Biochemist: The target is a pyruvate/ketoisovalerate oxidoreductase catalytic domain-containing protein from unclassified Candidatus Aminicenantes.

Target sequence: MKETLEIRWHGRAGQGVVTAAVTLADVLSSEKGKHVQAFPEFGAEKRGAPILAFNRISQKPIRSHSQVYYPDIVVVTDPSLLGLVDISEGAKDDAIFLMNTTFDVPLVRERLNLGKRKIYALDAYSIARHELGRAIPNVPMVAALVKILSLMDLDKFRENIKVSLAKKLRPEVVEMNLRTIDRAFNEVKEG

Starting antibody Fv, numbered sequentially along each chain: VH: QVQLQQSGPELVRPGASVKISCKASGYDLTGAIFNWVKQRPGQGLEWIGWIDSEQGDTKYNEKFKGKATLTVDKSSSTAFMQLSSLTSEDSAVYFCATQEGGQLGYWGQGTTVTVSS VL: DIVMTQAAFSNPVTLGTSASISCRSSKSAYDSTRGTLLYWYLQRPGQSPQLLIYRASNRASGVPDRFSGSGSGTDFALRISRVEAEDVGVYYCGQSEDLRFTFGTGTKLELK

The predicted pose of the binder on its target:
Amino acid sequence: MKETLEIRWHGRAGQGVVTAAVTLADVLSSEKGKHVQAFPEFGAEKRGAPILAFNRISQKPIRSHSQVYYPDIVVVTDPSLLGLVDISEGAKDDAIFLMNTTFDVPLVRERLNLGKRKIYALDAYSIARHELGRAIPNVPMVAALVKILSLMDLDKFRENIKVSLAKKLRPEVVEMNLRTIDRAFNEVKEG
Amino acid sequence: QVQLQQSGPELVRPGASVKISCKASGYDLTGAIFNWVKQRPGQGLEWIGWIDSEQGDTKYNEKFKGKATLTVDKSSSTAFMQLSSLTSEDSAVYFCATQEGGQLGYWGQGTTVTVSS
Amino acid sequence: DIVMTQAAFSNPVTLGTSASISCRSSKSAYDSTRGTLLYWYLQRPGQSPQLLIYRASNRASGVPDRFSGSGSGTDFALRISRVEAEDVGVYYCGQSEDLRFTFGTGTKLELK
């Protein structure tokens, strides 16, 4: 088990990629002994442009603030990026990929030369459309990541996300997000 | 808080096409899902379909496949519906509505389409 | 295909008294994850529809507490206590299964 897990998020500006990384950090930081960073790549300001966000997760204080060059985990929040940017750049040989896509995973593996790395997928846009009424992949992708990395059990994750979201959102919207989390937990699959 | 402004009334001839618009404003509408609903004079509400403004994915009521084509301009939060091969049966008020959860919480003012020779 | 059945007119009511509007669905509106996907809308004369009730019994934001929804399975009702003149209009029930929306035929609220 690595002392510090490093996560690189690939998304598009305006789609809440940074918010996803921040949400993960907020939820995990309520756990004693966990130290979590979340930060964007500087300079990505055009709406729709490919952008990066990052997390570091450790049981020890994290002093580094550099970009994540060699991620343990690569998250792709928009399927249009799978042929547009090099999502494998710097990724470790044992890196795990989590993708918001309905594309055939064996085909994606071959076309992007991902080798024997683990690849997980879900249709986060469909989940968000049904449960939130908005095609925003943030919460389903965070939930899927928590599941595949076993960062927290579902009940604890639900409670932490509920507390975090209740600071900003009406109770009915919080419940929409909790249903989104449940679906993401059940629907994320290794391809 | 969400406001939906639809384009003005249309008077069109049979066999023609018409394109009506629905512009959303108020607060961040990223990923908003635009639904369209038909109401003929003195008749009830009939769901046409929806389009998501992020991916451009659509779902149609089977009755309207081939009649209605939904598109969206993501940068302006504006949805469009084109109605083709117009007949008198297409004379109606057409509403757009956006979702909150699985419900149609916000509605536009309606666009009257009149098909007349 | 789901069919939502409503009577075309309510029993006429006097201002300040109660009214009840019924809706029947050809298929259960219950979803084990999202609850009962049954909604009520009001369309006042010359206006757009407005959401009144979601998930069978929850009032939408800004809807007075004299509106209440009840029912389960296939049989649903909207109750309006202390009917006001502004409550005149057509009431539609609706449902959404897999984000496919179906509306009832509408019930016109009549005053004596």

Structural biologist: All the structures and binding outcomes here are computed predictions, and none has been measured.

Biochemist: The first variant combines heavy-chain D57E and Q99M with light-chain D98E. What happens?

Structural biologist: It is expected to be a stronger binder, and all three substitutions carry forward. Heavy-chain Met99 packs against the target's Gly133, which glutamine only grazed. Heavy-chain position 57 trades its salt bridge with target Arg129 for packing. In the light chain, position 98 loses its hydrogen bond to target His130, and Arg34 its salt bridge to target Glu131. Better packing may outweigh those losses, but no single substitution can be credited.

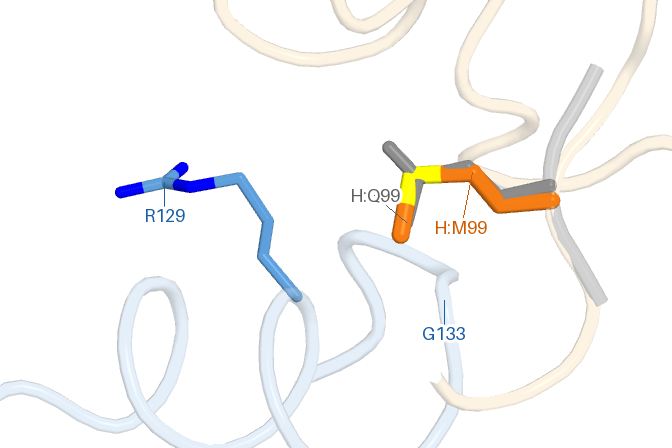
Heavy-chain Q99M beside target Arg129 and Gly133, with the old side chain gray, the new one orange and target residues blue. Each close-up shows one of several predicted models, with close polar atoms joined by dashes; some don't hold up in repeat predictions, and the text doesn't count them.

Biochemist: What about heavy-chain G31S, in CDR-H1?

Structural biologist: The predicted effect is negative. Glycine forms a backbone-to-backbone hydrogen bond with the target's Ala135, whereas serine packs on target Ile136 instead. Heavy-chain Asp52 and Glu57 also lose packing. Even a small side chain seems to hinder the backbones' close approach.

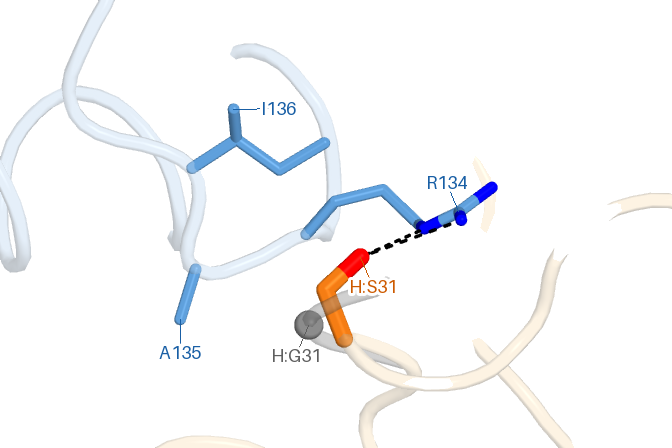
Heavy-chain G31S with target Arg134, Ala135 and Ile136.

Biochemist: And heavy-chain Q55F and G101N with light-chain R34N?

Structural biologist: That variant is expected to be a much weaker binder, with no reliable placement on the target. Before, heavy-chain Gln55 lay against target Tyr125, heavy-chain Gly101 bonded to the backbone of target Leu132, and light-chain Arg34 rested on target His130 and Glu131. Disturbing any of these could be responsible.

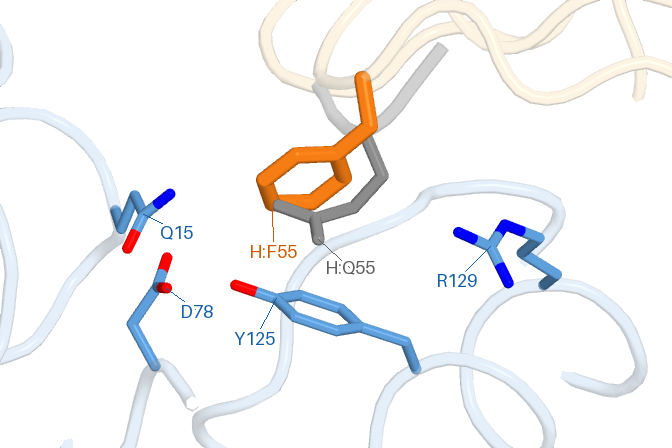
Heavy-chain Q55F with target Gln15, Asp78, Tyr125 and Arg129.

Biochemist: How does heavy-chain G31L fare?

Structural biologist: The predicted effect is strongly negative, and the complex no longer has a dependable arrangement. Leucine costs more than serine did, suggesting that the backbone bond to the target's Ala135 leaves little room for a side chain.

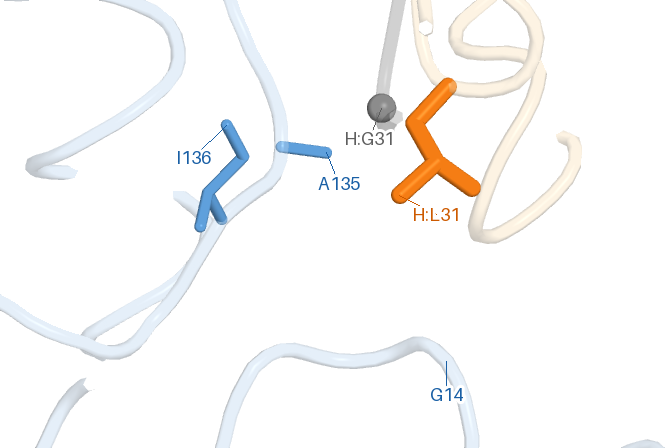
Heavy-chain G31L overlaid on the earlier design's pose, with target Gly14, Ala135 and Ile136.

Biochemist: Next come heavy-chain T30Y, M99Q and G101Y together.

Structural biologist: A much weaker binder is expected, and its position is uncertain. The replaced residues all met one target loop: Thr30 through a backbone hydrogen bond to Arg134, Met99 by packing on Gly133, and Gly101 by bonding to Leu132. Tyrosines may crowd that loop, though the substitutions can't be separated.

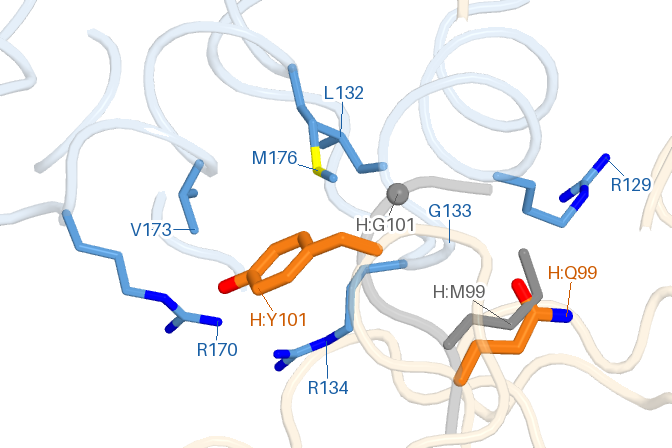
Heavy-chain G101Y and M99Q with target Arg129, Leu132, Gly133, Arg134, Arg170, Val173 and Met176.

Biochemist: What does heavy-chain G102P do in CDR-H3?

Structural biologist: Its predicted effect is positive, so it joins the best design so far. Glycine brushed the target's His130, and proline only brushes His130 and Glu131, so contacts explain little. Proline restricts backbone motion and may hold the loop in a suitable shape.

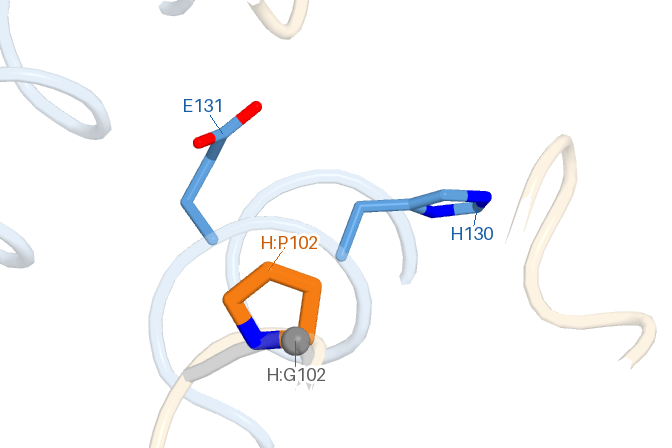
Heavy-chain G102P with target His130 and Glu131.

Biochemist: And heavy-chain Q55Y, in CDR-H2?

Structural biologist: This is expected to be a weaker binder. In the best design so far, glutamine hydrogen-bonds to the target's Asp78 and Tyr125 and packs against the latter. Tyrosine keeps the Tyr125 contacts and reaches target Pro79, but loses Asp78. The rigid ring may fit less comfortably than a flexible side chain.

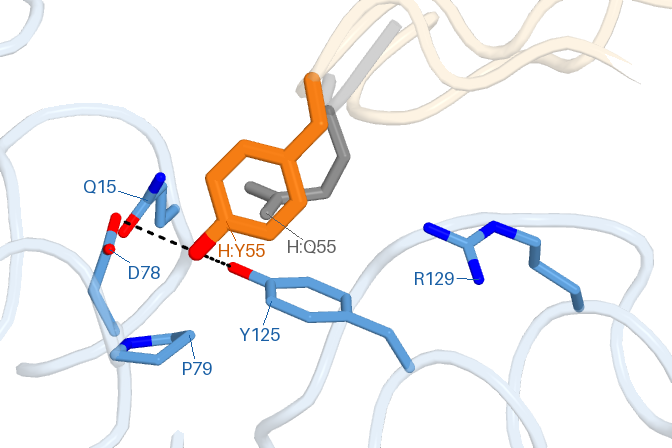
Heavy-chain Q55Y with target Gln15, Asp78, Pro79, Tyr125 and Arg129.

Biochemist: What about light-chain L99N, in CDR-L3?

Structural biologist: The predicted effect is negative and large, leaving no trustworthy binding position. Leucine lies against the target's Arg129 and His130. Both are polar, but arginine's carbon chain and histidine's ring offer packing surfaces that asparagine probably covers poorly.

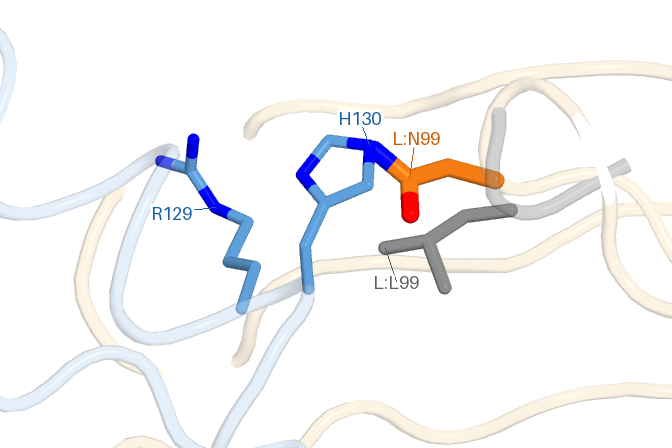
Light-chain L99N overlaid on the earlier design's pose, with target Arg129 and His130.

Biochemist: Suppose heavy-chain D52Q, E100Q and G101F are combined.

Structural biologist: We expect a far weaker binder, with no convincing docked structure. The amides remove the charges behind heavy-chain Asp52's salt bridge to target Arg129 and heavy-chain Glu100's to target Arg170. Phenylalanine also adds bulk where glycine bonded to target Leu132. Charge, crowding or both could matter.

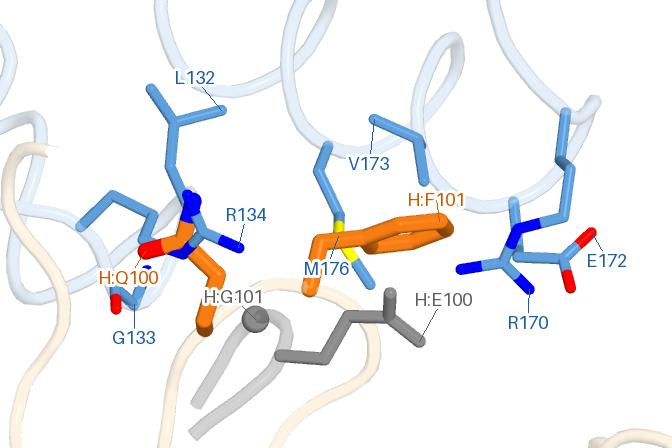
Heavy-chain G101F and E100Q overlaid on the earlier design's pose, with target Leu132, Gly133, Arg134, Arg170, Glu172, Val173 and Met176.

Biochemist: And heavy-chain G101L alone?

Structural biologist: The predicted effect is negative. Leucine packs on the target's Glu172 and Met176 but gives up the backbone bond to target Leu132. Heavy-chain Glu100 loses its contact with Met176, while heavy-chain Pro102 settles against target residues 131 to 133. The added packing apparently can't replace glycine's close fit, consistent with the combinations that changed this position.

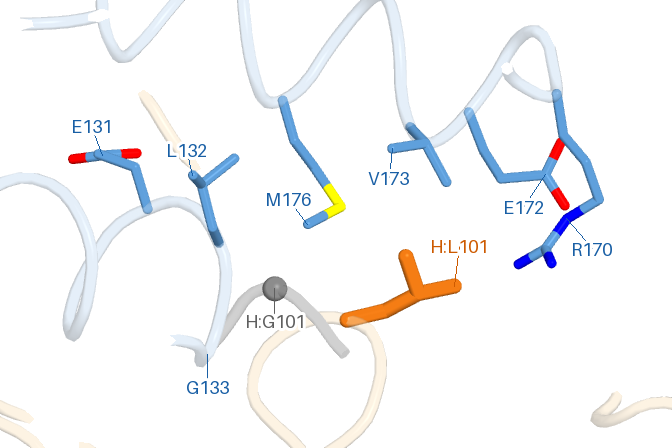
Heavy-chain G101L with target Glu131, Leu132, Gly133, Arg170, Glu172, Val173 and Met176.

Biochemist: How about heavy-chain G105R, also in CDR-H3?

Structural biologist: It is expected to be a stronger binder and carries forward. Glycine had no steady contact, and arginine sits near the target's Arg170, where like charges should repel. Heavy-chain Glu100 gains packing on target Val173, so the benefit may be indirect, but the new arginine's own contact doesn't explain it.

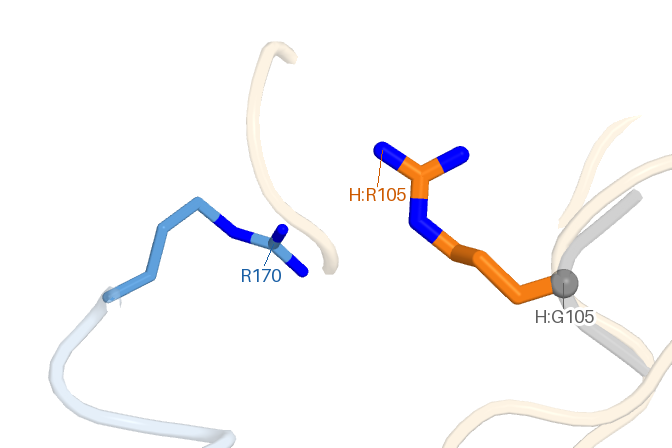
Heavy-chain G105R with target Arg170.

Biochemist: What follows from heavy-chain I33K?

Structural biologist: A strongly negative predicted effect, with the antibody's placement unresolved. Isoleucine nestles against the target's Arg129, Gly133 and Arg134. Lysine probably spoils that hydrophobic fit while bringing positive charge close to those arginines.

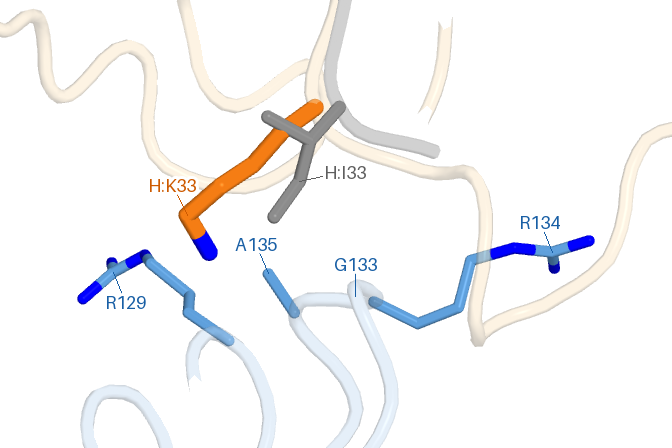
Heavy-chain I33K overlaid on the earlier design's pose, with target Arg129, Gly133, Arg134 and Ala135.

Biochemist: And light-chain R55S, in CDR-L2?

Structural biologist: That one is expected to be a weaker binder. Arginine forms a salt bridge with the target's Glu131 and packs on target Arg179 despite their like charges. Serine makes no lasting contact. Light-chain Arg34 takes over the bridge, which seemingly doesn't compensate.

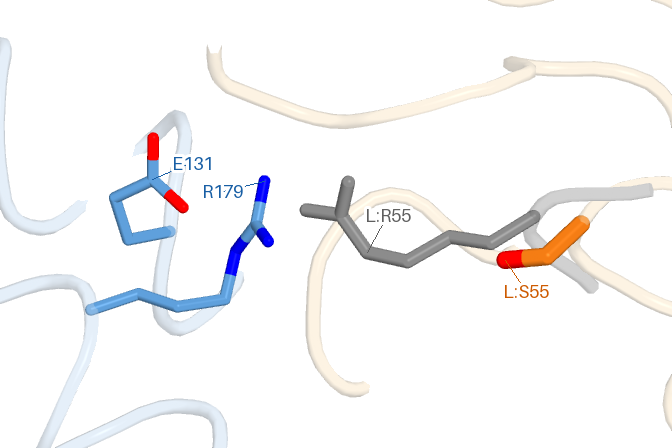
Light-chain R55S with target Glu131 and Arg179.

Biochemist: What happens with heavy-chain E54A?

Structural biologist: The predicted effect is about neutral, and it isn't kept. Glutamate hydrogen-bonds to the target's Gln15 and packs on Gln15 and Tyr125, but lies near the target's negative Asp78. Alanine packs on target Ala135 instead, and heavy-chain Gln55 switches its hydrogen bonding from Asp78 and Tyr125 to target Arg129. Relieved repulsion and new contacts may offset the losses.

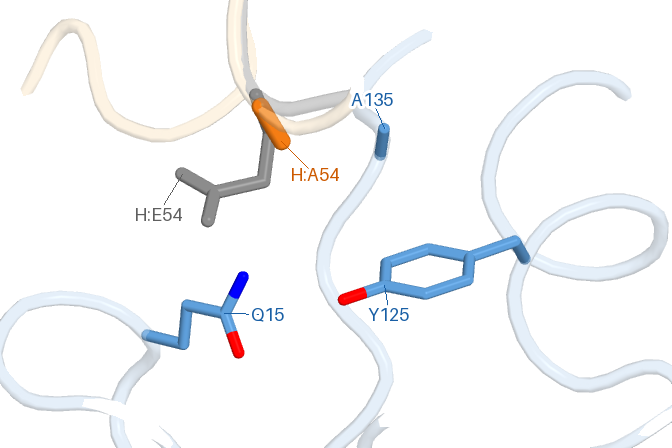
Heavy-chain E54A with target Gln15, Tyr125 and Ala135.

Biochemist: And heavy-chain P102I?

Structural biologist: The predicted effect is negative, although isoleucine packs on the target's His130, which proline only skimmed. In the light chain, Thr33 loses target Arg183, and Arg55 loses target Arg179 and cedes the Glu131 salt bridge to Arg34. Proline beats both glycine and isoleucine, which suggests that loop shape matters here.

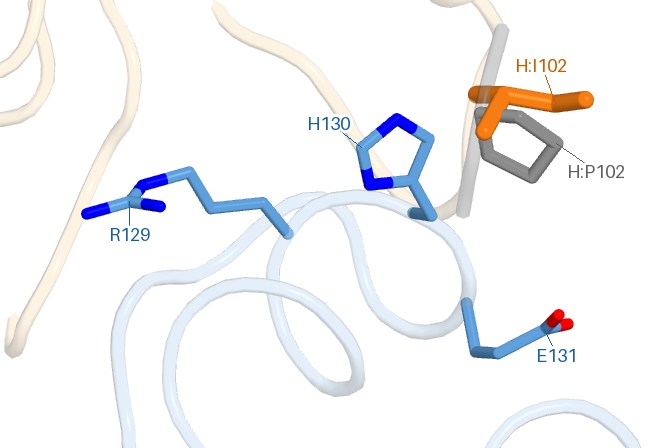
Heavy-chain P102I with target Arg129, His130 and Glu131.

Biochemist: What about heavy-chain A32Q, Q55L and E100L together?

Structural biologist: The combination is expected to be a weaker binder. In the heavy chain, Gln32 packs on target Arg134, which alanine hardly reached, and Asp28 gains a salt bridge there. Leu55 still rests on target Tyr125 but cannot make glutamine's hydrogen bonds. Leu100 keeps target Met176 while losing Val173 and the Arg170 salt bridge. The polar losses are a plausible cause.

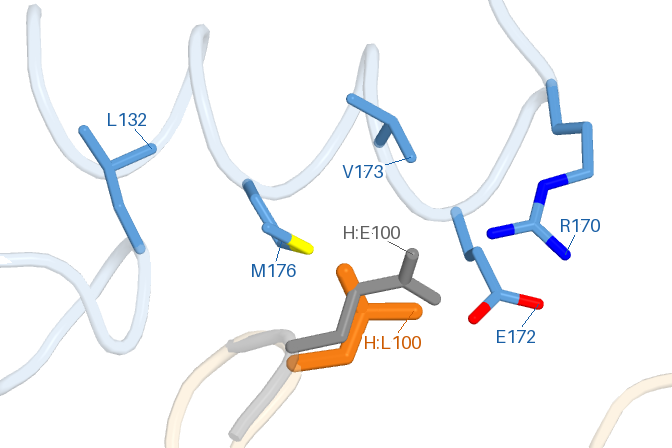
Heavy-chain E100L with target Leu132, Arg170, Glu172, Val173 and Met176.

Biochemist: And heavy-chain A32Q by itself?

Structural biologist: Predicted binding is essentially unchanged, so alanine stays. Both residues only graze the target's Arg134, and heavy-chain Asp28 again gains its salt bridge without evident benefit. This points to Q55L, E100L or both as the combination's problem.

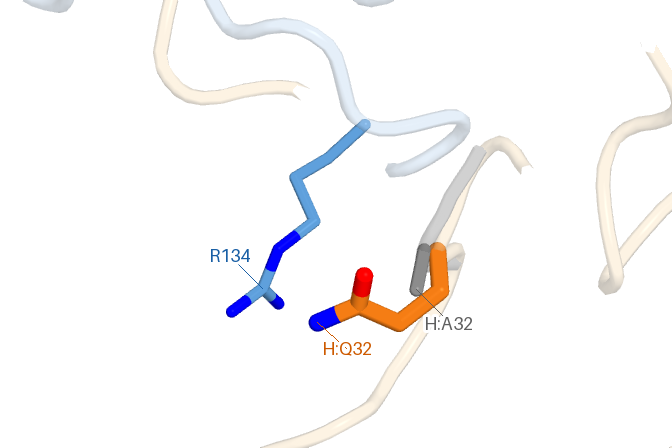
Heavy-chain A32Q with target Arg134.

Biochemist: Which design comes out best overall?

Structural biologist: The one with heavy-chain D57E, Q99M, G102P and G105R plus light-chain D98E. It is expected to be a much stronger binder than the start, and its interface is confidently modelled.

Its sequence is: VH: QVQLQQSGPELVRPGASVKISCKASGYDLTGAIFNWVKQRPGQGLEWIGWIDSEQGETKYNEKFKGKATLTVDKSSSTAFMQLSSLTSEDSAVYFCATMEGPQLRYWGQGTTVTVSS VL: DIVMTQAAFSNPVTLGTSASISCRSSKSAYDSTRGTLLYWYLQRPGQSPQLLIYRASNRASGVPDRFSGSGSGTDFALRISRVEAEDVGVYYCGQSEELRFTFGTGTKLELK

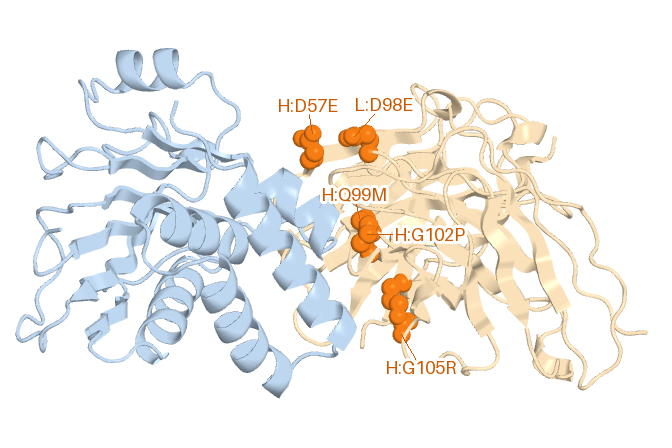
The whole final complex, with the target pale blue, the binder pale orange and side chains that differ from the start as orange spheres.

Biochemist: So what does this target want from a binder?

Structural biologist: The predictions favor a close fit along the target's stretch from Arg129 to Ile136. Heavy-chain Gly31 and Gly101 bond directly to its backbone, and every variant giving either a side chain does worse. They favor hydrophobic packing from heavy-chain Ile33 and light-chain Leu99 around target Arg129, proline at heavy-chain 102, and arginine at light-chain 55 facing target Glu131. Arginine at heavy-chain 105 is also favored, for unclear reasons.

Heavy-chain Asp52 and Glu100, paired with target Arg129 and Arg170, look worth keeping, as does heavy-chain Met99 against target Gly133, though none was changed alone. Heavy-chain 55 prefers glutamine to tyrosine, while heavy-chain 32 and 54 tolerate the single substitutions tried. The predictions argue against crowding the backbone contacts, or putting charged or polar side chains where heavy-chain Ile33 and light-chain Leu99 pack.